# Fitting a nanobody to a strand of a DUF497 protein

An exposed β-strand poses two chemical problems at once. Its backbone offers hydrogen bonds that demand a well-aligned partner, while its side chains form an uneven surface that the same partner must fit. The site here is such a strand, largely hydrophobic and flanked by helices and loops, on a DUF497-containing protein from Alphaproteobacteria.

Target sequence: MFLTEFEWDESKRLSNIDKHGIDFEDAIEVFLSPLIVAARSMGDEERHIAVGTAAGHVIAVVYTMRSGRCRVISARKARTNERKAYHAQVLGRHSSGTNGLEQG

Starting nanobody (VHH): QVQLQESGGGLVQPGGSLRLSCAASGLTGSIISMSWYRQAPGKERELVATTNVEKNTIQYADSVKGRFTISRDNAKNTVSLQMNSLKPEDTAVYYCNLFYRNGIWEVQYWGQGTQVTVSS

The predicted pose of the binder on its target:
Amino acid sequence: MFLTEFEWDESKRLSNIDKHGIDFEDAIEVFLSPLIVAARSMGDEERHIAVGTAAGHVIAVVYTMRSGRCRVISARKARTNERKAYHAQVLGRHSSGTNGLEQG
Amino acid sequence: QVQLQESGGGLVQPGGSLRLSCAASGLTGSIISMSWYRQAPGKERELVATTNVEKNTIQYADSVKGRFTISRDNAKNTVSLQMNSLKPEDTAVYYCNLFYRNGIWEVQYWGQGTQVTVSS
Repeated sequence: MFLTEFEWDESKRLSNIDKHGIDFEDAIEVFLSPLIVAARSMGDEERHIAVGTAAGHVIAVVYTMRSGRCRVISARKARTNERKAYHAQVLGRHSSGTNGLEQG
Repeated sequence: QVQLQESGGGLVQPGGSLRLSCAASGLTGSIISMSWYRQAPGKERELVATTNVEKNTIQYADSVKGRFTISRDNAKNTVSLQMNSLKPEDTAVYYCNLFYRNGIWEVQYWGQGTQVTVSS
């Protein structure tokens, strides 16, 4: 997949800024850094949740793939379980887990 | 933890050749794909070549077809990019990209980048 081809509905970009304080143009930075993607549905709609860093925060980006393009649907701050998963998978097996809030 | 170690960049004259290498270590899952991207100053990061391990396919950007060859050593989790007939427009930081599956997660990792400079 080409991670440099992104698209979105402009009205959704603006409402996402209003609701979550995150611009899709900034949110796509997660694809240029280490990230994790949740296992996707096998149904009619293929939606994915990428958890990564943008603007110094761990965020979750909901997207779908259309004809090789990444269509961003929403972006929000990551939930606690998503941050823990990100640390465990991306920053190292034990370092991330042992440096987490609970293992700290 | 997963680590990517890139090597092989440098300064070369137009028409020259370089071979980039990227070794992945610390994997606790299976590789989906290994790829090379590049980013020139002021430009977006772009795909150069990819090898999809799960589908056993290779793809190249149009601008490098016939000049660059991607290859993978499955036993060492290493991908290489042989770059021949280099041109000034190939000047960029080249990044190794790893996509792998670990449990229910698909994980993306980027290398630190290696500079390739083609200058007359």

Every structure and binding effect described here is a computational prediction, not a measurement. Residues are numbered sequentially along each chain, without an antibody numbering scheme.

At the start, the binder's third complementarity-determining region (CDR3) runs alongside the strand. Binder residues Ile104, Glu106 and Gln108 form backbone hydrogen bonds with target Ala39, Val37 and Leu35, respectively. Binder Trp105 lies against the strand and a neighboring helix, and framework residue Trp110 meets target Phe31, Leu32 and Ser33. Each trial mutates the best binder so far, called the template.

## 1. Glu106Asp and Gln108Met

When you put Glu106Asp and Gln108Met into the binder, predicted affinity for the target rises. Asp106 keeps the backbone bond to target Val37, loses the salt bridge to Arg40 and touches Ala39. Met108 keeps the backbone bond to target Leu35 and trades glutamine's hydrogen bonds to Phe31 and Ser33 for packing against Phe31. Binder Tyr37 also reaches target Thr4.

A flexible, nonpolar methionine plausibly suits this greasy patch, but neither mutation can take the credit alone. Both enter the template.

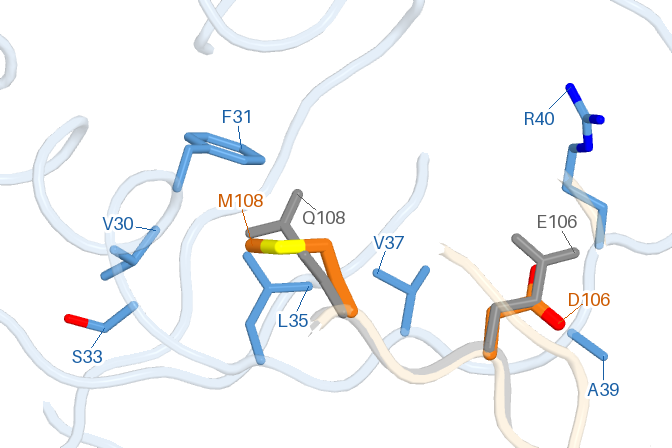
Gln108Met and Glu106Asp near target Phe31, Leu35, Val37 and Arg40, with old side chains gray, new ones orange and target residues blue. The close-ups each come from a single predicted structure, whose polar contacts are dashed; the description keeps to bonds found in a majority of the models.

## 2. Val107Trp

The Val107Trp variant shows much poorer predicted binding. Binder Val107 nestles against target Ile36 and Gln89, whereas the tryptophan variant cannot be placed reliably on the target. The space between strand and helix is probably too small for an indole ring. Valine stays.

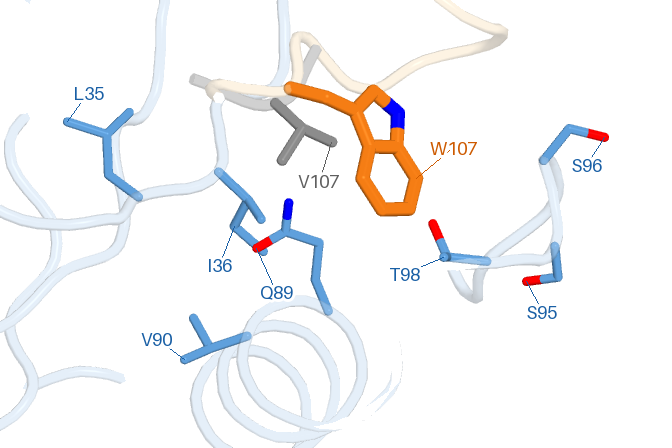
Val107Trp with target Leu35, Ile36, Gln89 and Val90.

## 3. Ile104Thr

Given Ile104Thr, the binder is predicted to bind about as before. Threonine preserves the backbone bond to target Ala39, which may explain why a more polar side chain is tolerated. Binder Trp105 loses contact with target Gln89, and binder Asp106 with Ala39, at no evident cost. The template keeps isoleucine.

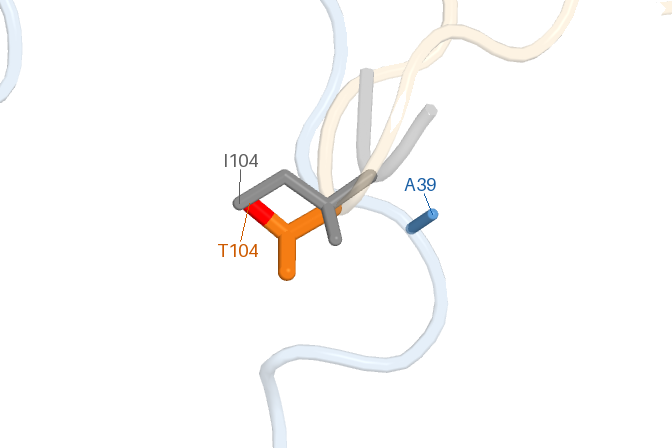
Ile104Thr beside target Ala39.

## 4. Arg101Gly and Tyr109Trp

Under Arg101Gly and Tyr109Trp, both in CDR3, computed affinity holds steady. Glycine gives up arginine's contact with target Ala39. Trp109 still rests on target Pro34 and adds Val90, but lacks tyrosine's hydrogen bond to the Gln89 backbone.

Elsewhere, binder Gln59 meets target Phe2, and binder Trp105 exchanges target Gln89 for Val51. Gains and losses may cancel, and neither mutation is kept.

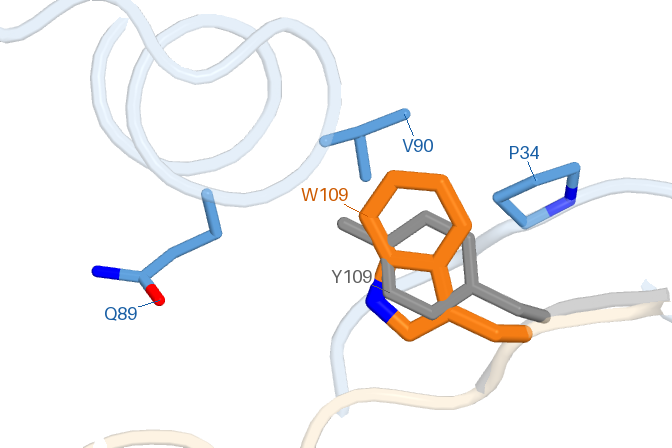
Tyr109Trp with target Pro34, Gln89 and Val90.

## 5. Asp106Tyr

The modelled complex with the binder bearing Asp106Tyr is likely looser than with the template. The binder adopts a different pose: position 106 leaves target Val37 and Ala39, pairs with the backbone of Phe6, touches Phe6, Trp8 and Glu25, and hydrogen-bonds to Glu25. The move suggests that the ring fits the original arrangement poorly, and the new contacts evidently do not compensate. Aspartate stays.

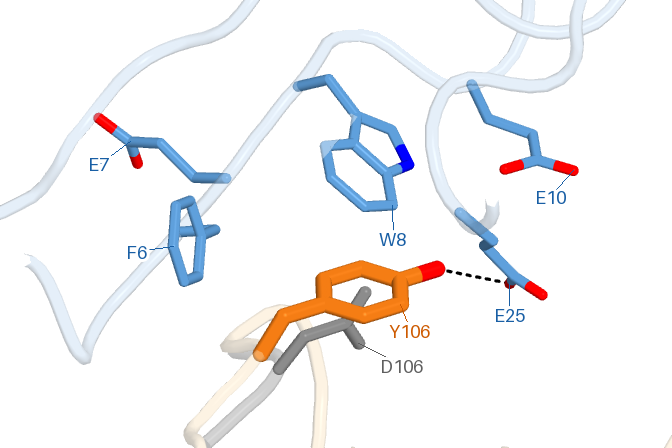
Asp106Tyr near target Phe6, Trp8 and Glu25, with the old binder laid onto the new pose.

## 6. Asp106Trp and Tyr109Phe

Against the target, the variant with Asp106Trp and Tyr109Phe is predicted to perform worse than the template. Trp106 holds the backbone bond to target Val37 but loses Ala39. Phe109 lies against target Pro34 and Val90, with no hydroxyl to offer the Gln89 backbone. Either change could be responsible, and both are dropped.

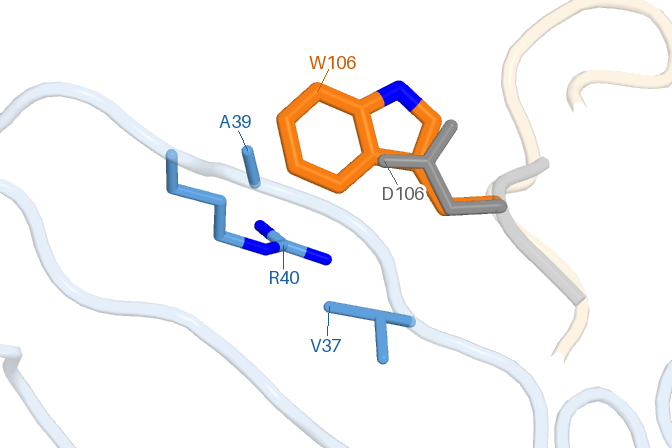
Asp106Trp with target Val37, Ala39 and Arg40.

## 7. Asp106Glu and Val107Ile

When you put Asp106Glu and Val107Ile into the binder, predicted affinity falls. Each side chain grows by one carbon, yet each touches less of the target. Glu106 keeps its backbone bond but loses target Ala39, and the original salt bridge does not return. Ile107 keeps target Ile36 but loses Gln89.

Binder Trp105 also slips off target Val37, hinting that the added bulk disturbs how the loop sits. The template is unchanged.

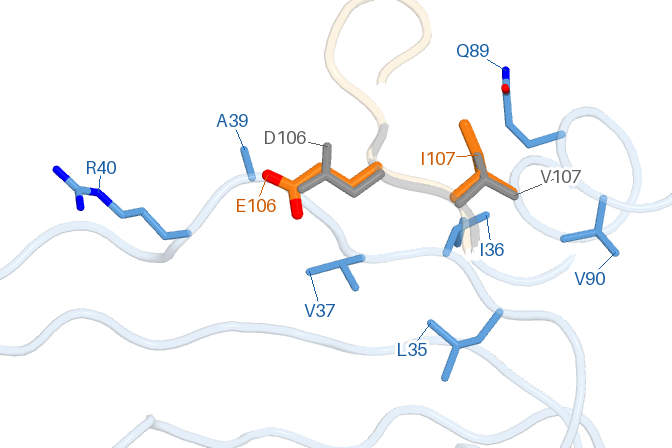
Asp106Glu and Val107Ile with target Ile36, Val37, Ala39, Arg40 and Gln89.

## 8. Asp106Phe

The Asp106Phe variant shows far poorer computed binding. Where aspartate pairs with target Val37 and touches Ala39, phenylalanine yields no trustworthy complex to inspect. Together with the tyrosine result, this suggests that aromatic rings suit the position badly. The mutation is discarded.

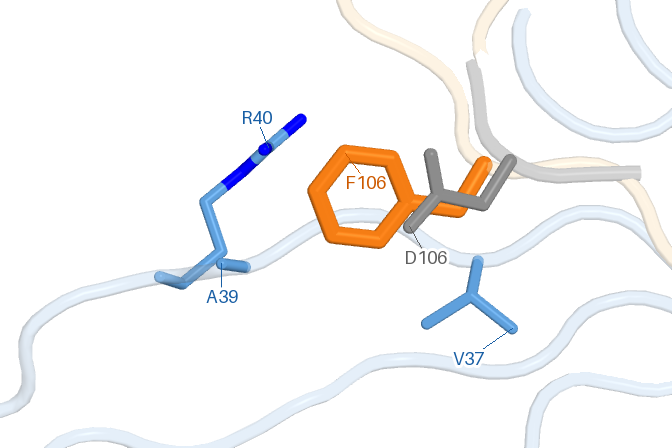
Asp106Phe with target Val37, Ala39 and Arg40.

## 9. Met108Val

With Met108Val, the binder is expected to bind the target less readily. Valine retains the packing and backbone bond with target Leu35, but touches Phe2 in place of Phe31. Binder Trp110 gains target Pro34, while binder Tyr37, Asp106 and Tyr109 lose their packing against target Thr4, Ala39 and Pro34, respectively.

A short, branched side chain seems unable to match methionine's reach. Met108 stays.

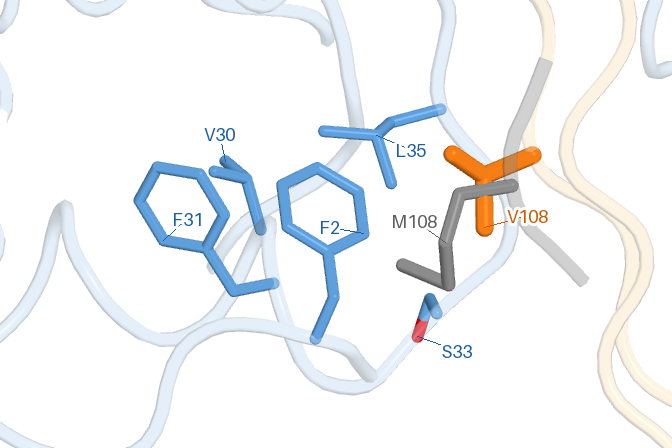
Met108Val with target Phe2, Phe31 and Leu35.

## 10. Asn102Val and Trp105Arg

Under Asn102Val and Trp105Arg, predicted affinity goes down sharply, and no dependable pose emerges. In the template, binder Asn102 hydrogen-bonds to target Gln89, and Trp105 covers target Ile36, Val37, Ala38, Ala85 and Gln89. Valine's side chain cannot make that bond, and arginine brings a charge to a mostly nonpolar surface. Both are plausible causes, and neither mutation is kept.

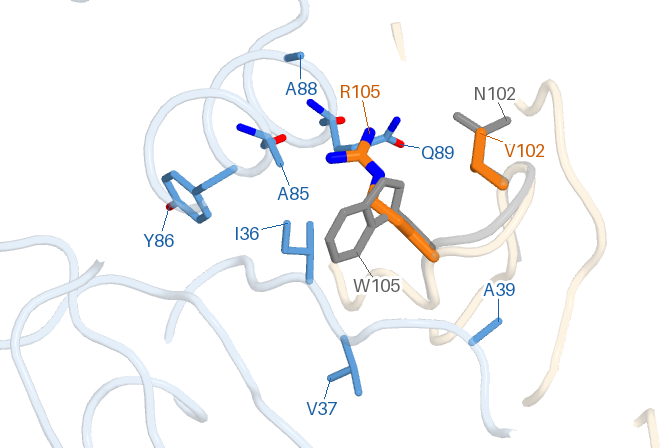
Trp105Arg and Asn102Val near target Ile36, Val37, Ala85 and Gln89, with the variant laid onto the template's pose.

## 11. Tyr109Leu

The modelled complex with the binder bearing Tyr109Leu is likely tighter than with the template. Leucine keeps the contact with target Pro34 and gives up the hydrogen bond to the Gln89 backbone. No new contact explains the gain, though a compact aliphatic group may sit more comfortably on the proline ring. Leu109 joins the template.

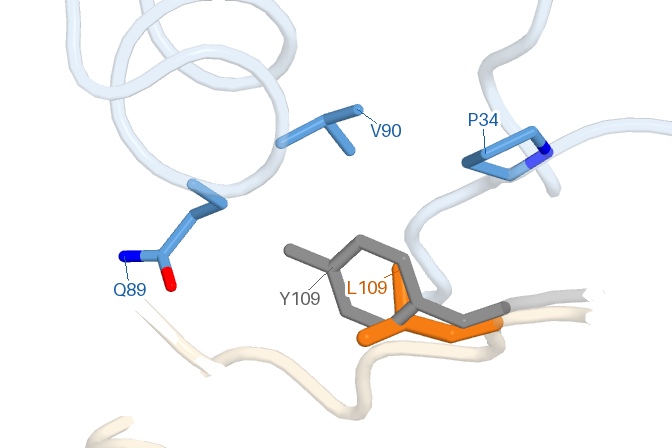
Tyr109Leu with target Pro34, Gln89 and Val90.

## 12. Asp106Trp

The Asp106Trp variant is predicted to perform far worse than the new template. Asp106 now has just its backbone bond to target Val37, yet replacing it leaves the binder without a credible placement. Tested alone, tryptophan is harmful in this background, so a side chain with few contacts is not necessarily free to change. Aspartate stays.

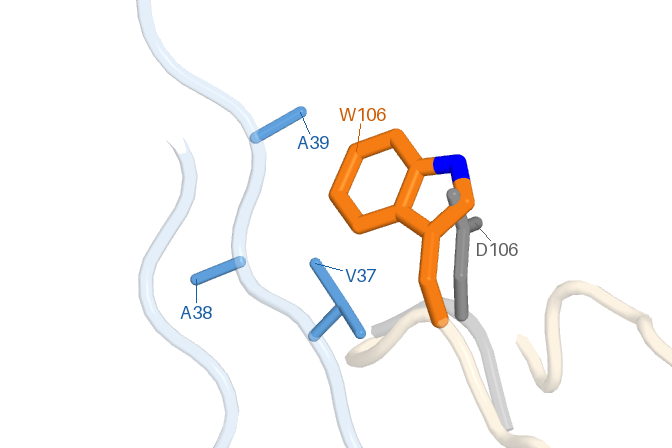
Asp106Trp near target Val37, Ala38 and Ala39, with the variant laid onto the template's pose.

## 13. Asp106Phe

When you put Asp106Phe into the Leu109 template, computed affinity falls steeply. As in trial 8, the pose is too uncertain to tell whether the bond to target Val37 survives. The ring is thus disfavored with either tyrosine or leucine at binder position 109, and it is set aside again.

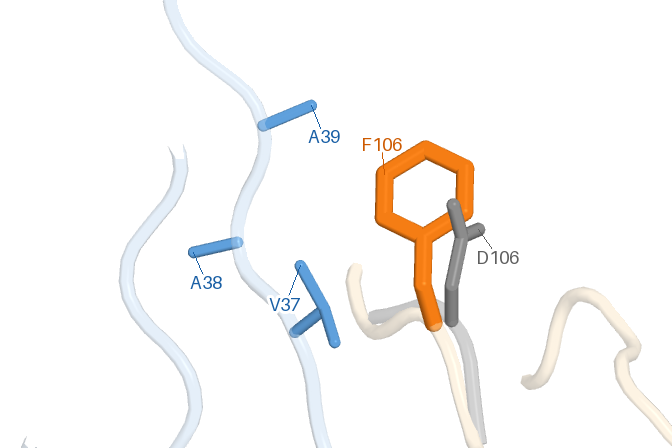
Asp106Phe near target Val37, Ala38 and Ala39, with the variant laid onto the template's pose.

## 14. Met108Tyr

The Met108Tyr variant shows much poorer predicted binding. Tyrosine keeps the packing and backbone bond with target Leu35 and picks up Phe2 and Val37, but loses Phe31. Valine also loses Phe31, and the starting glutamine only bonds to its backbone, so nonpolar contact with that residue may be what matters. Methionine remains.

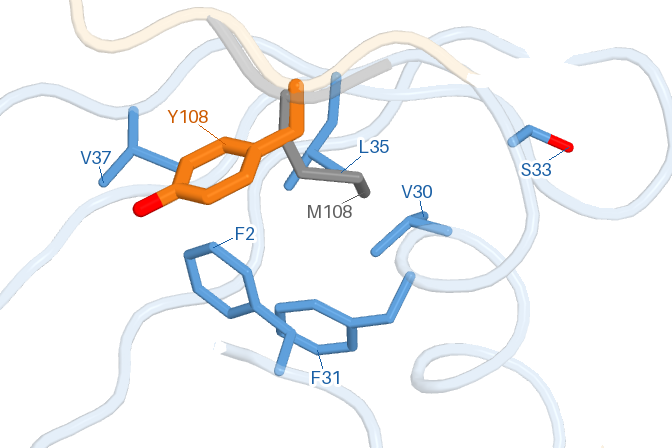
Met108Tyr with target Phe2, Phe31, Leu35 and Val37.

## 15. Trp105Tyr

Carrying Trp105Tyr, the binder is expected to bind about as before. Tyrosine loses target Val37 but still covers Ile36, Ala38, Ala85 and Gln89, and binder Gln1 gains a hydrogen bond to the backbone of target Gly92. A smaller aromatic ring apparently does much the same job. With no clear gain, the template keeps tryptophan.

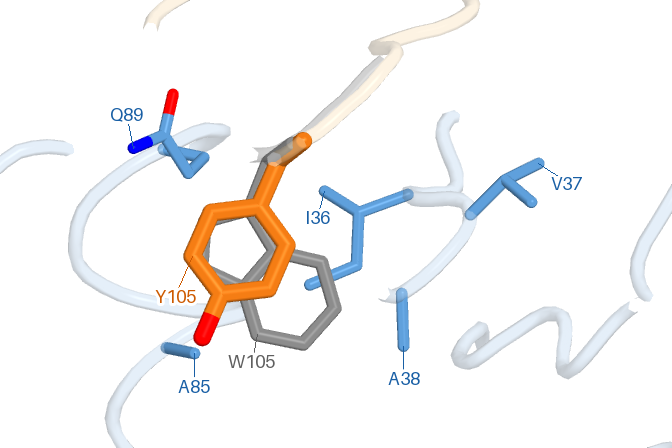
Trp105Tyr with target Ile36, Val37, Ala38, Ala85 and Gln89.

## 16. Ile104Pro and Leu109Tyr

Under Ile104Pro and Leu109Tyr, predicted affinity goes down. In this template Ile104 only grazes target Val37, whereas proline accepts a backbone hydrogen bond from Ala39. Tyr109 regains its bond to the target Gln89 backbone but leaves Pro34.

The decline fits the preference for leucine in trial 11, although proline's rigidity could contribute too. Despite the added hydrogen bonds, neither mutation is kept.

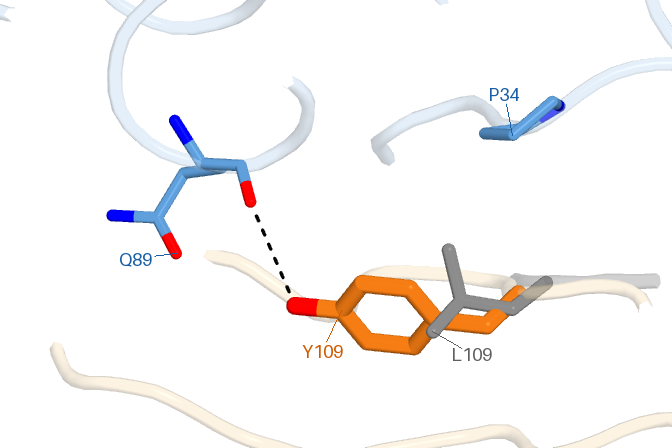
Leu109Tyr with target Pro34 and Gln89.

## 17. Leu109Ile

The modelled complex with the binder bearing Leu109Ile is likely about as tight as with the template. Both isomers rest on target Pro34, suggesting that nonpolar character and moderate size count for more here than the position of the branch. Leucine stays.

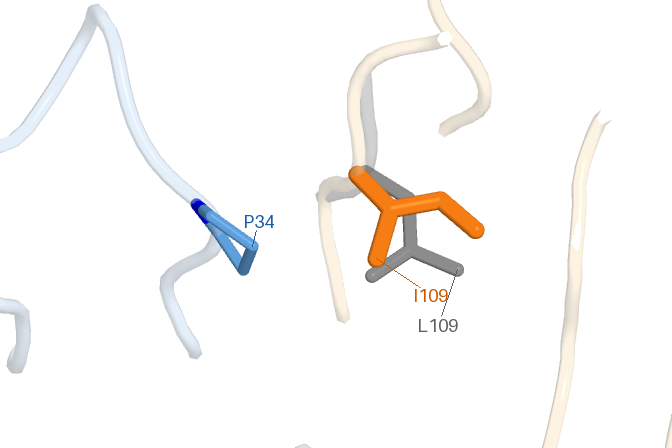
Leu109Ile beside target Pro34.

## 18. Phe99Met and Asp106Met

The variant with Phe99Met and Asp106Met is predicted to perform far worse than the template. Binder Phe99, early in CDR3, leans on target Val37, while Met99 makes no lasting contact. Met106 keeps the backbone bond to Val37 and adds packing against it. The cost could come from the missing ring, the longer side chain at 106, or both. The pair is dropped.

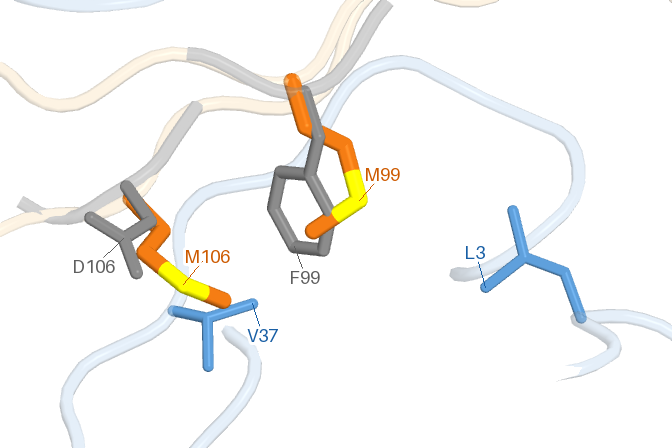
Asp106Met and Phe99Met with target Leu3 and Val37.

## 19. Phe99Tyr

When you put Phe99Tyr into the binder, predicted affinity rises. The ring's contact shifts from target Val37 to Phe2. Binder Tyr37 and Met108 also gain contact with Phe2, and binder Arg45 with target Leu3.

The added hydroxyl shows no hydrogen bond to the target, so the benefit may come from closer packing around the target's N-terminus. Tyr99 is carried forward.

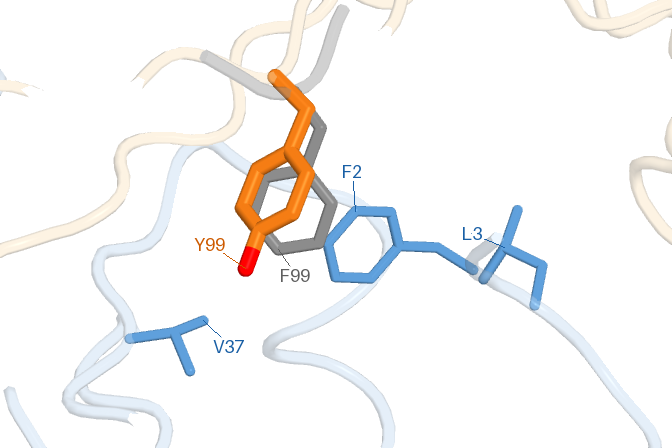
Phe99Tyr with target Phe2, Leu3 and Val37.

## What this target wants

The best design overall carries Phe99Tyr, Glu106Asp, Gln108Met and Tyr109Leu. It is predicted to bind far better than the starting nanobody, and its interface is modelled with confidence.

Final sequence: QVQLQESGGGLVQPGGSLRLSCAASGLTGSIISMSWYRQAPGKERELVATTNVEKNTIQYADSVKGRFTISRDNAKNTVSLQMNSLKPEDTAVYYCNLYYRNGIWDVMLWGQGTQVTVSS

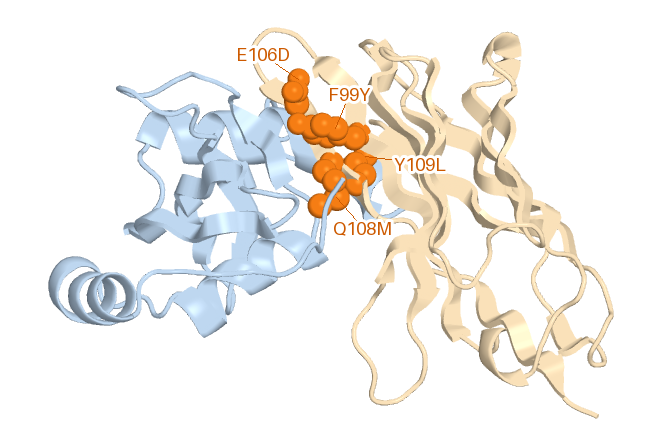
The whole final complex, with the target pale blue, the binder pale orange and side chains that differ from the start as orange spheres.

The predictions favor a CDR3 that pairs with the target's strand, through backbone bonds from binder positions 106 and 108 to target Val37 and Leu35. At 106 they prefer the short aspartate. At 108 they prefer flexible, nonpolar methionine, which reaches target Phe2, Phe31 and Leu35.

Between the target's strand and helix, they favor an aromatic ring at binder position 105, either tryptophan or tyrosine, and a small valine at 107. Leucine or isoleucine at 109 suits target Pro34, and tyrosine at 99 joins framework residues around the target's N-terminus. Binder Asn102 and Trp110 also hold contacts, though neither is tested alone, while position 104 tolerates threonine.

The changes to avoid, by these predictions, are aromatic rings at 106, tryptophan at 107, and valine or tyrosine at 108. Arginine at 105 combined with valine at 102 is also strongly disfavored. Across this site, side chains that fit the paired strands appear to matter more than extra bulk or extra hydrogen bonds.